The target is an Hpt domain-containing protein from Eubacteriales, and the binder is a nanobody, which reaches it mainly through three loops, CDR1, CDR2 and CDR3. The site poses a mixed chemical problem. Its helices present a greasy surface of alanine, leucine and phenylalanine side chains, while arginine, lysine and glutamate sit close by. A binder must cover the greasy part with nonpolar groups, yet give any charge it meets a suitable partner. Every structure and every verdict below was computed; nothing was measured at the bench.

Target sequence: MLKFLEDKSCGLLRTSMAEKNYEEAFRAAHTIKGVCQNLRFTRLGKSSSRLSDALHHGWTPEADTLLEQVRADHLAVTAAIRTFQEECEGE

Starting nanobody: EVQLQASGGGLVQAGGSLRLSCAASGSLSNYNVLAWYRQSPGKERELVAKSLGVLTRYADSVKGRFTISNDAAKNTVDLQMNSLKPEDTAVYYCNAGGYYPGPDGYESESVWGQGTQVTVSS

The two are predicted to dock like this:
């Protein structure tokens, strides 16, 4: 689980989209999707899959909206993981 | 709104096994953390087991004896309880907690089920 927090794919996704490097953005979204499937993070898995599909053949008009959904879901999952670990430690 | 219903409790002799099940009236896929708690008479409610995706955590008193699992097809979260002890006697409650995107990054919520009595006799 700590490896999810250390995974740089969300940062790479944001940077690649800002630089219009859609090949790298596609790979980052695809990586996030795969991690979510292995860990069963359903909401982030769905949003990253949609973004990956939208970027498969280059940029589409929907990509910026889908990026924001992925970023929001990533924040929520990150918060859930940190709370999950803290509840075990704090009681 | 999701409603949770715990079932599977009963009377069992020490050393026995029970399987508790928590059925949801709506989709559990919108909830990140699924948990079982228990409360004995005169004590505060305590965590027994919780899961987040494939991650699981257990109270020390039940490690190696209890197993939490979920079944997305049945929309349930279960607690398999083996090698039961009289100290496990309690009302067991299931809980579902969610973390969602919100204006300040995320919002959280939780839902509790009604409890099911587990009684372990000597």
């Amino acid at each position: 689980m700590l490896k999810f927090l250390e995974d740089k794919s969300c940062g790479l996704l944001r940077t690649s989209m800002a630089e219009k490097n859609y090949e790298e953005a596609f790979r980052a979204a695809h990586t996030i999707k795969g991690v979510c499937q292995n860990l069963r993070f359903t909401r982030l898995g769905k949003s990253s899959s949609r973004l990956s599909d939208a970027l498969h053949h280059g940029w589409t008009p929907e990509a910026d909206t889908l990026l924001e959904q992925v970023r929001a879901d990533h924040l929520a999952v990150t918060a859930a993981i940190r709370t999950f670990q803290e509840e075990c430690e704090g009681e | 709104e999701v409603q949770l219903q715990a079932s599977g409790g009963g009377l069992v002799q020490a050393g026995g096994s029970l399987r508790l099940s928590c059925a949801a009236s709506g989709s559990l896929s919108n909830y990140n953390v699924l948990a079982w708690y228990r409360q004995s008479p005169g004590k505060e409610r305590e965590l027994v087991a919780k899961s987040l995706g494939v991650l699981t955590r257990y109270a020390d008193s039940v490690k190696g004896r209890f197993t939490i699992s979920n079944d997305a097809a049945k929309n349930t979260v279960d607690l398999q309880m083996n090698s039961l002890k009289p100290e496990d006697t309690a009302v067991y409650y299931c809980n579902a907690g969610g973390y969602y995107p919100g204006p300040d990054g995320y919002e959280s919520e939780s839902v509790w089920g009604q409890g099911t009595q587990v009684t372990v006799s000597s």

Residues are numbered sequentially along each chain, not by an antibody scheme. In the starting model, CDR2 did much of the work. The binder's Lys50 formed a salt bridge with the target's Glu87 and a hydrogen bond to the backbone of Phe84. Leu52 lay against the target's Phe41, Ala80, Ile81 and Phe84, and Val54 paired backbone to backbone with Leu39. From CDR3, Tyr99 covered the target's Ala76, Ala79, Ala80 and Thr83. At each step, mutations were made to the parent, the best design so far.

### Step 1: Leu55Phe

This CDR2 mutation was computed to be favorable, and Phe55 entered the parent. Leu55 had touched the target's Met1 and Phe84; Phe55 reached Leu39 and Phe41 as well. The binder's Tyr100 also gained a hydrogen bond to the target's Arg43. The likely reason is the larger nonpolar surface now covered.

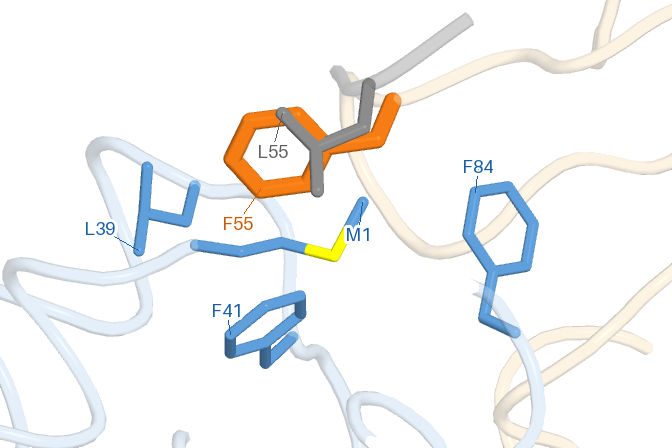
Leu55Phe, with the old side chain in gray, the new one in orange and the target's Met1, Leu39, Phe41 and Phe84 in blue. Throughout, dashed lines are the polar contacts of just the one model drawn; the description keeps to bonds found in a majority of the models.

### Step 2: Ser29Thr, Phe55Ile and Tyr100Met

Together these mutations ranked worse than the parent in the predictions, so none was kept. Thr29 still touched the target's Thr42 but lost Ser29's hydrogen bond to Lys46. Ile55 kept Met1 and Phe84 but not Leu39 or Phe41. Met100 only grazed Arg43, where Tyr100 had hydrogen-bonded. A new hydrogen bond from Tyr99 to the target's Thr83 did not make up the difference. The contacts cannot say which mutation mattered most.

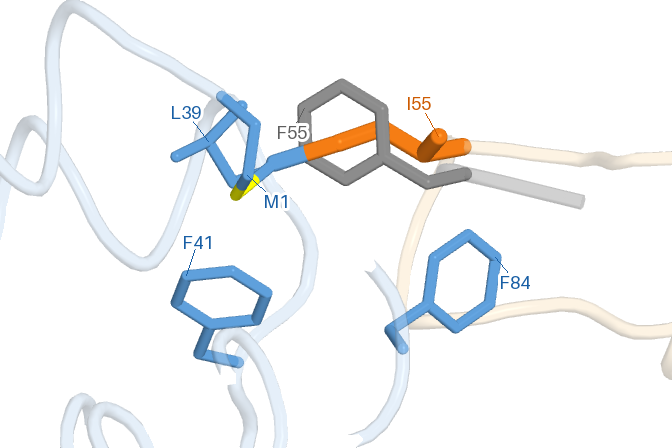
Phe55Ile beside the target's Met1, Leu39, Phe41 and Phe84.

### Step 3: Leu34His, Phe55Leu and Tyr100Asp

The trio scored below the parent, which stayed in place. Asp100 exchanged Tyr100's hydrogen bond for a salt bridge with the target's Arg43, a sensible pairing of opposite charges. Leu55, however, rested only on Phe84, and the whole binding pose shifted. Residue 34 had no steady target contact before or after. Leu55 reversed the mutation of step 1, so it probably contributed to the loss.

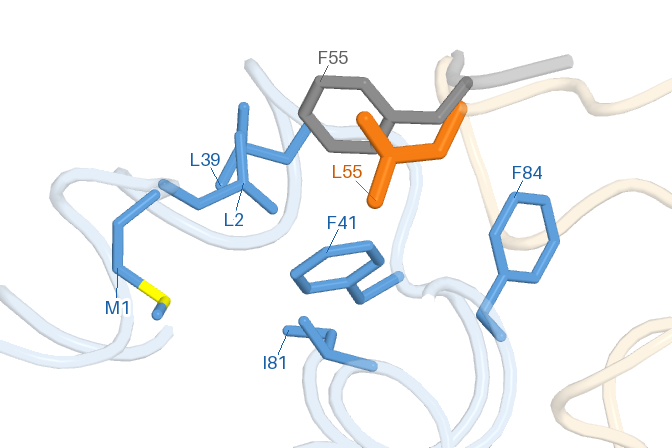
Phe55Leu near the target's Met1, Leu2, Leu39, Phe41, Ile81 and Phe84.

### Step 4: Tyr106Leu

This single CDR3 mutation ranked level with the parent and was not carried forward. Tyr106 had rested on the target's Leu75; Leu106 made only light contact with Leu75 and Ala79. The hydrogen bond between the binder's Tyr100 and Arg43 also disappeared. Since the predicted ranking held, neither contact seems to have been critical in this parent.

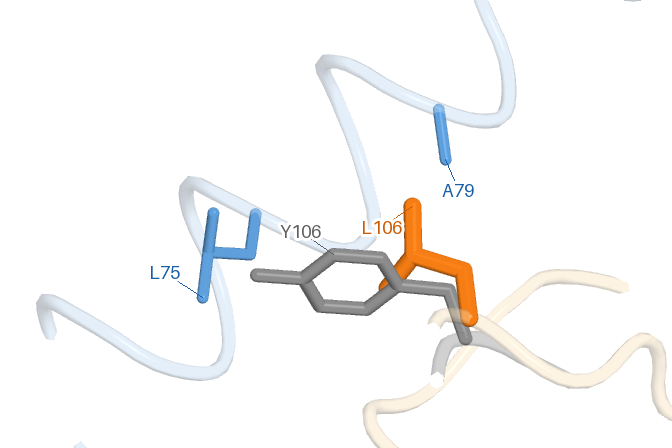
Tyr106Leu beside the target's Leu75 and Ala79.

### Step 5: Leu52Gln, Val54Phe and Phe55Leu

The combination was computed to be strongly unfavorable, and the parent was retained. The model no longer placed the binder reliably, so only the old contacts can be discussed. Leu52 had sat among the target's Phe41, Ala80, Ile81 and Phe84, while Val54 had paired with Leu39's backbone and touched Arg40. Polar Gln52 would suit those greasy neighbors poorly, although the three mutations were not separated.

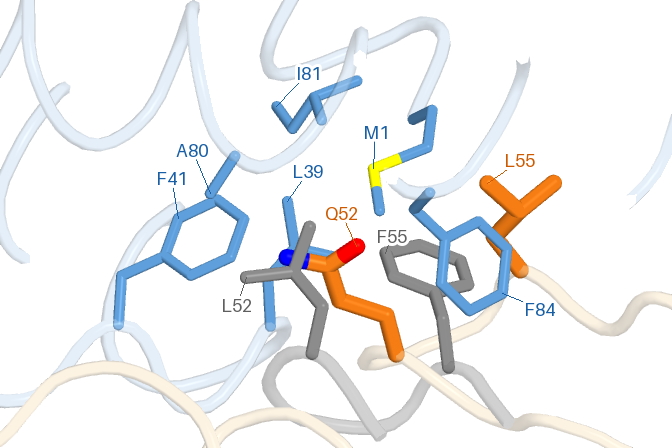
Leu52Gln and Phe55Leu near the target's Met1, Leu39, Phe41, Ala80, Ile81 and Phe84.

### Step 6: Ser29Tyr, Ser51Glu and Tyr100Gly

This set ranked worse than the parent by prediction and was dropped. Tyr29 kept contact with the target's Thr42 but lost the hydrogen bond to Lys46. Gly100 merely grazed Arg43, having no side chain to replace tyrosine's. Glu51, like Ser51 before it, lightly touched Phe84; a negative charge beside that nonpolar ring may have been a poor match. The shares of the three remain unknown.

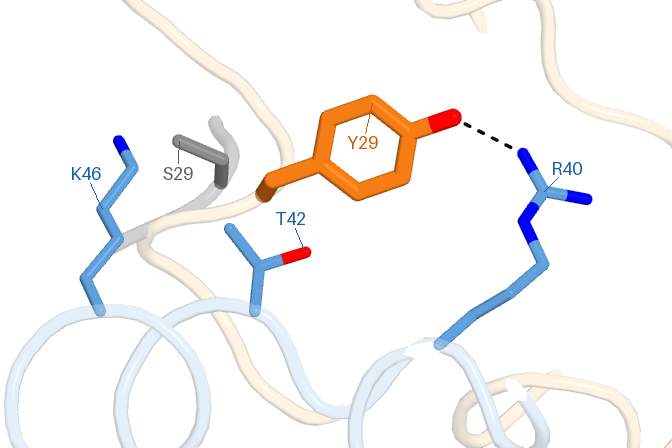
Ser29Tyr close to the target's Arg40, Thr42 and Lys46.

### Step 7: Ser51Ala, Phe55Gly and Thr56Val

Scored as a group, these CDR2 mutations fell below the parent, which remained unchanged. Ala51 and Val56 made the same slight contacts with the target's Phe84 as their predecessors. Gly55 barely reached Met1 and Phe84, and the hydrogen bonds from Ser29 to Lys46 and from Tyr100 to Arg43 were gone. Leu52 gained contact with Met1. Losing the nonpolar side chain at 55 is a plausible cause, but not an isolated one.

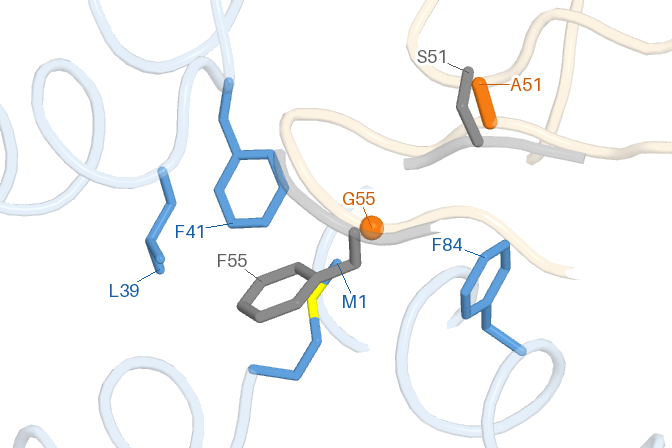
Phe55Gly and Ser51Ala around the target's Met1, Leu39, Phe41 and Phe84.

### Step 8: Lys50Asp and Val54Pro

The pair ranked far worse in the computation, so the parent stood. No dependable pose remained to describe. In the parent, Lys50 held the target's Glu87 by a salt bridge and hydrogen-bonded to Phe84's backbone, while Val54 shared a backbone hydrogen bond with Leu39. Asp50 would bring a negative charge toward Glu87's own, a probable source of repulsion. How much Pro54 added cannot be told.

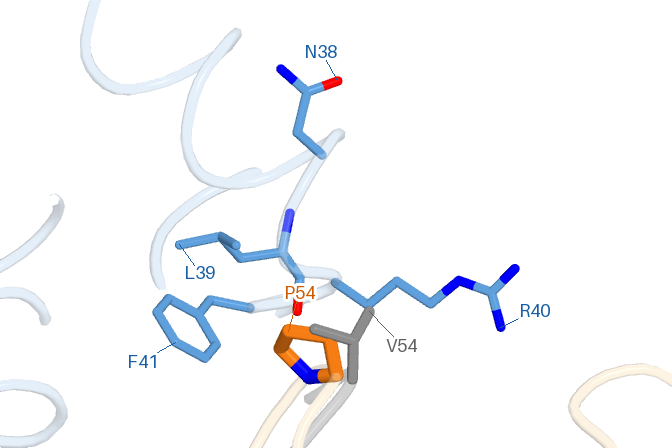
Val54Pro laid onto the parent's pose, near the target's Asn38, Leu39, Arg40 and Phe41.

### Step 9: Phe55Leu, Arg57Lys and Tyr99Phe

Compared with the parent, this trio was computed to be unfavorable and went no further. Lys57 preserved Arg57's contacts with the target's Phe84 and Cys88. Phe99 kept Ala79 and Ala80 and added Thr83. Leu55 was the mutation that visibly lost ground, keeping Phe84 but not Met1, Leu39 or Phe41. Given step 1, that smaller nonpolar contact probably counted against the design.

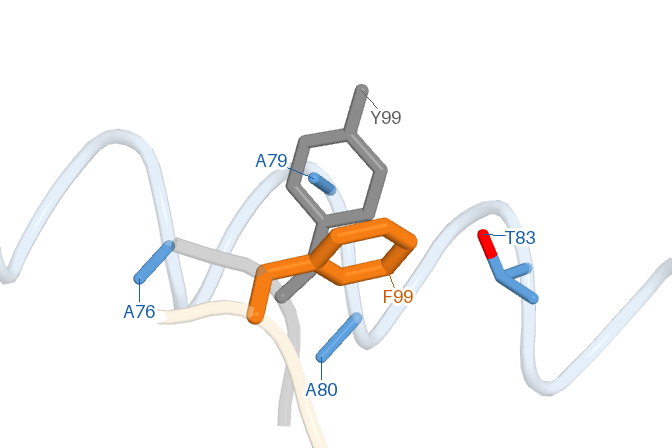
Tyr99Phe against the target's Ala76, Ala79, Ala80 and Thr83.

### Step 10: Leu52Trp and Arg57Lys

These two scored far below the parent, which was kept. Again the predicted placement was unreliable. Lys57 had preserved its contacts in step 9, which turns suspicion toward Trp52. Leu52 had fitted among the target's Phe41, Ala80, Ile81 and Phe84, and the much bulkier tryptophan may simply have been too large there. No single-mutation test confirmed this.

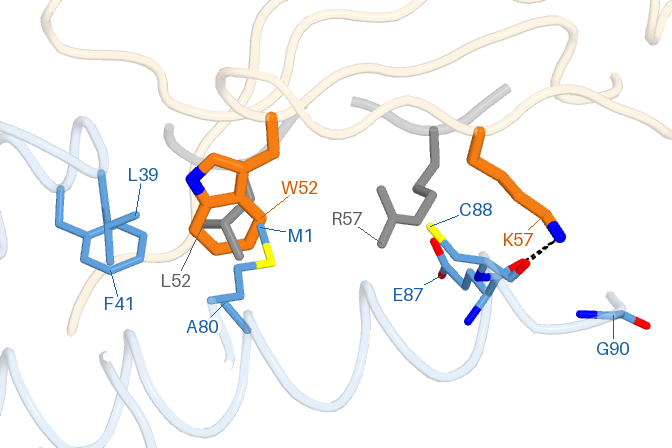
Leu52Trp and Arg57Lys near the target's Met1, Leu39, Phe41, Ala80, Glu87, Cys88 and Gly90.

### Step 11: Val33Ile, Tyr100Leu and Glu109Asn

As a set, these mutations ranked better than the parent, and all three were carried forward. Val33 had only brushed the target's Ala80; Ile33 settled against Ala80 and Phe84. Leu100 kept contact with Arg43 without Tyr100's hydrogen bond, while Asn30 now reached Arg43 through its side chain instead of its backbone. Tyr99 bonded to Thr83, Tyr106 touched Ala76, and Ser29 lost Lys46. Residue 109 made no steady contact. Ile33's added nonpolar bulk may have helped, but the gain belongs to the set.

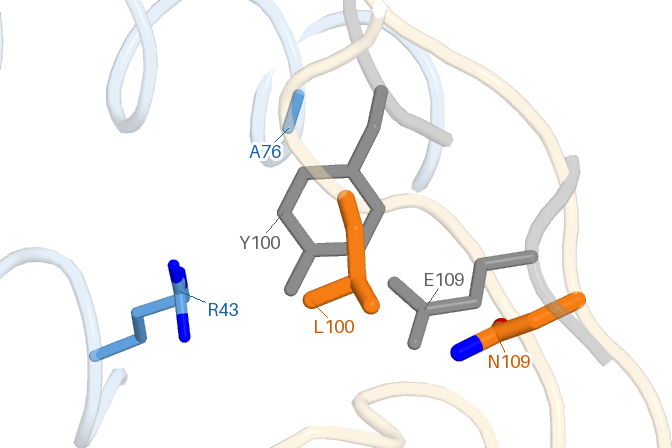
Tyr100Leu and Glu109Asn, with the target's Arg43 and Ala76.

### Step 12: Phe55Asn, Arg57Val and Leu100Met

The new combination was predicted to rank worse, leaving the parent as it was. Asn55 retained the target's Met1 and Phe84 but lost Leu39 and Phe41. Val57 gained Phe84 alongside Cys88, and Met100 only skimmed Arg43 and Ala76. Polar Asn55 was probably a weak partner for this nonpolar patch, though its effect was not isolated.

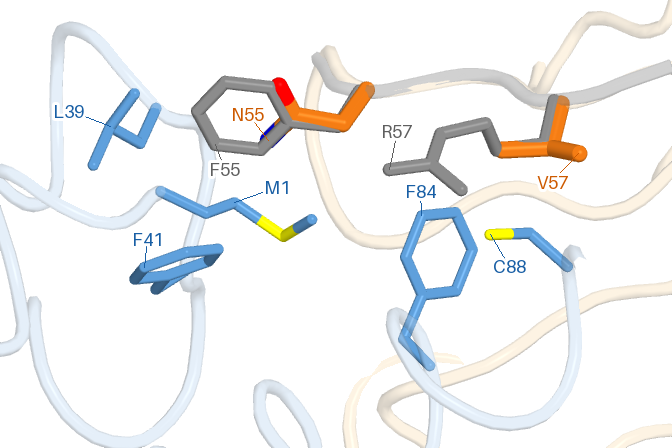
Phe55Asn and Arg57Val by the target's Met1, Leu39, Phe41, Phe84 and Cys88.

### Step 13: Phe55Ile

Tested alone, this mutation was computed to be neutral, and Phe55 stayed. Ile55 touched the target's Leu2, Leu39 and Phe84, giving up Met1 and Phe41. Nearby, Ile33 gained Thr83 while Leu52 lost Ala80. The result suggests that nonpolar bulk at 55 can serve without an aromatic ring.

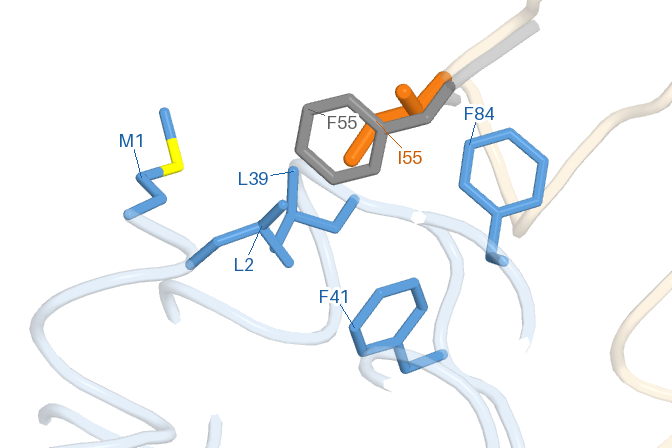
Phe55Ile among the target's Met1, Leu2, Leu39, Phe41 and Phe84.

### Step 14: Gly53Asn and Thr56Leu

The double mutant ranked far worse than the parent and was set aside. Asn53's side chain gained hydrogen bonds to the backbones of the target's Leu39 and Arg40, and it also touched Arg40 and Phe41. Yet neighboring Val54 lost both its backbone pairing and its packing with Leu39. Leu56 still only grazed Phe84. The new polar contacts probably came at Val54's expense.

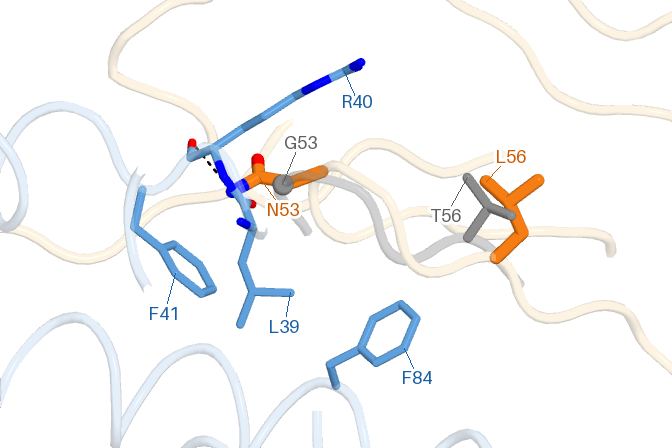
Gly53Asn and Thr56Leu near the target's Leu39, Arg40, Phe41 and Phe84.

### Step 15: Arg57Gly

On its own, this mutation left the predicted ranking essentially unchanged, and Arg57 was retained. Arg57 had rested on the target's Cys88; Gly57 made only faint contact with Phe84 and Cys88. The arginine side chain therefore seems to have contributed little in this parent.

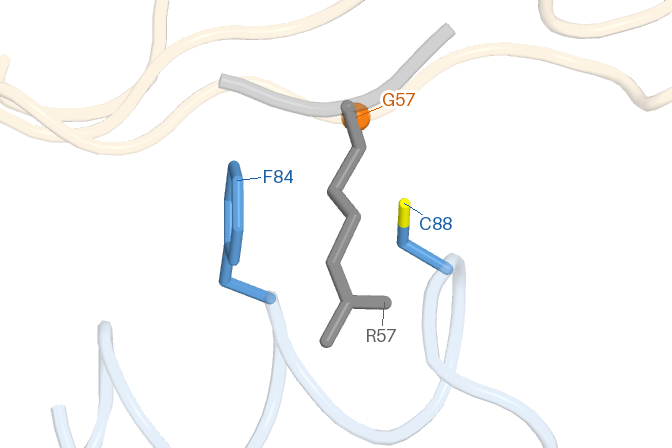
Arg57Gly beside the target's Phe84 and Cys88.

### Step 16: Gly97Leu and Tyr106Met

This CDR3 pair scored above the parent, and both mutations were adopted. Leu97 brushed the target's Thr83, where Gly97 had made no steady contact. Met106 kept Leu75 and Ala76 but released Ala79. Elsewhere, Tyr99 and Asn30 made backbone hydrogen bonds to Arg43, and Ile33 gained Thr83; Leu100 lost its packing on Arg43, and Pro101 lost Ala72. Added nonpolar surface may have helped, but the contacts do not divide the credit.

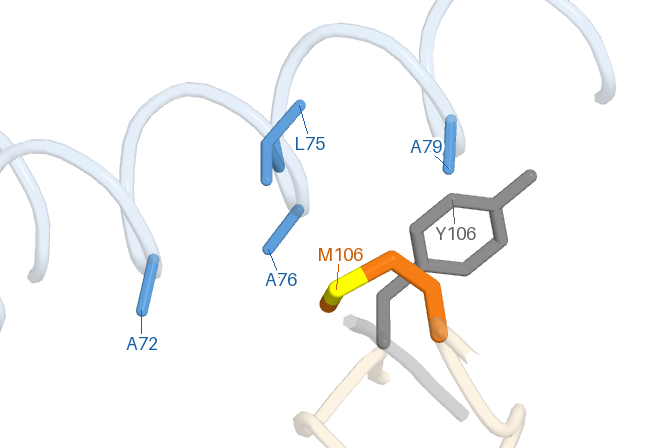
Tyr106Met against the target's Ala72, Leu75, Ala76 and Ala79.

### Step 17: Val54Ile, Leu100Tyr and Glu107Arg

The three together ranked about even with the parent and were not adopted. Ile54 reproduced Val54's backbone pairing with the target's Leu39 and its packing on Leu39 and Arg40. Tyr100 lost Leu100's faint touch on Arg43, residue 107 stayed clear of the target, and Pro101 regained Ala72. Valine and isoleucine are similar nonpolar residues, consistent with the unchanged contacts at 54.

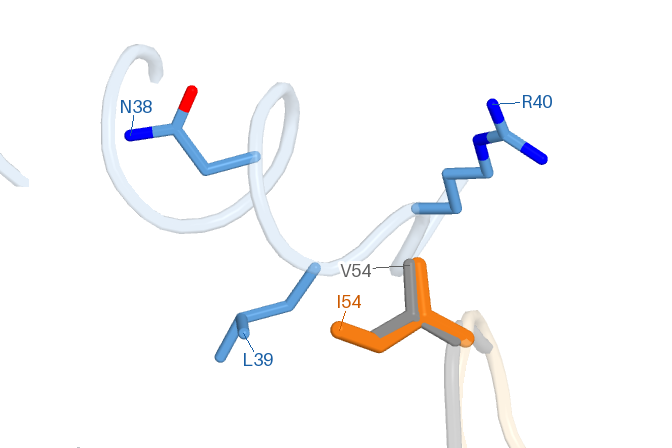
Val54Ile next to the target's Asn38, Leu39 and Arg40.

### The best design

The design reached in step 16 remained the best, and it was predicted to rank far better than the starting nanobody. It combined Val33Ile, Leu55Phe, Gly97Leu, Tyr100Leu, Tyr106Met and Glu109Asn.

Final nanobody: EVQLQASGGGLVQAGGSLRLSCAASGSLSNYNILAWYRQSPGKERELVAKSLGVFTRYADSVKGRFTISNDAAKNTVDLQMNSLKPEDTAVYYCNALGYLPGPDGMESNSVWGQGTQVTVSS

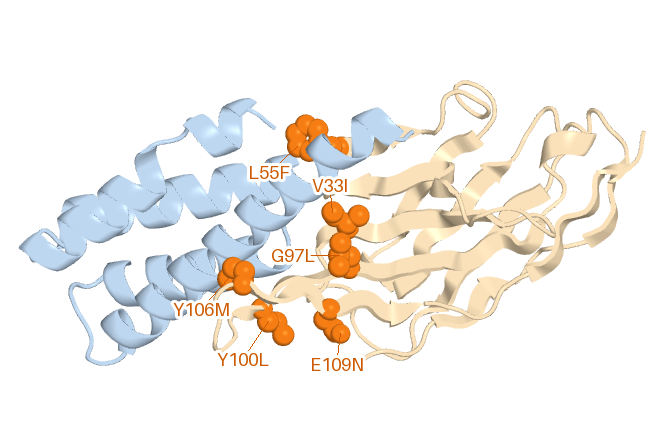
The whole final complex, with the target in pale blue, the binder in pale orange and the side chains changed from the start as orange spheres.

### What this target wants from a binder

The predictions favor a nonpolar CDR2 centered on residues 52, 54 and 55. Leucine at 52 suits the target's Phe41, Ala80, Ile81 and Phe84; designs with glutamine or tryptophan there fared far worse, though always alongside other mutations. At 54, valine or isoleucine preserves the backbone pairing with Leu39. Position 55 wants nonpolar bulk: phenylalanine beat leucine and matched isoleucine when tested alone, while glycine and asparagine appeared only in weaker combinations.

Lysine at 50 is worth keeping opposite Glu87, and an acidic replacement is best avoided. Glycine at 53 also looks prudent, since the asparagine variant lost Val54's pairing. In CDR1, isoleucine at 33 adds contact with Ala80 and Phe84. In CDR3, Tyr99 spans the target's alanines and Thr83, and methionine at 106 fits Leu75 and Ala76. The benefits of Ile33 and Met106 were seen only in combinations.

Positions 57 and 100 look more forgiving. Arg57 could become glycine without a predicted penalty, and even a salt bridge from residue 100 to Arg43 did not rescue its design. The broad lesson is to secure the greasy center and the Leu39 pairing before pursuing extra polar contacts at the edge.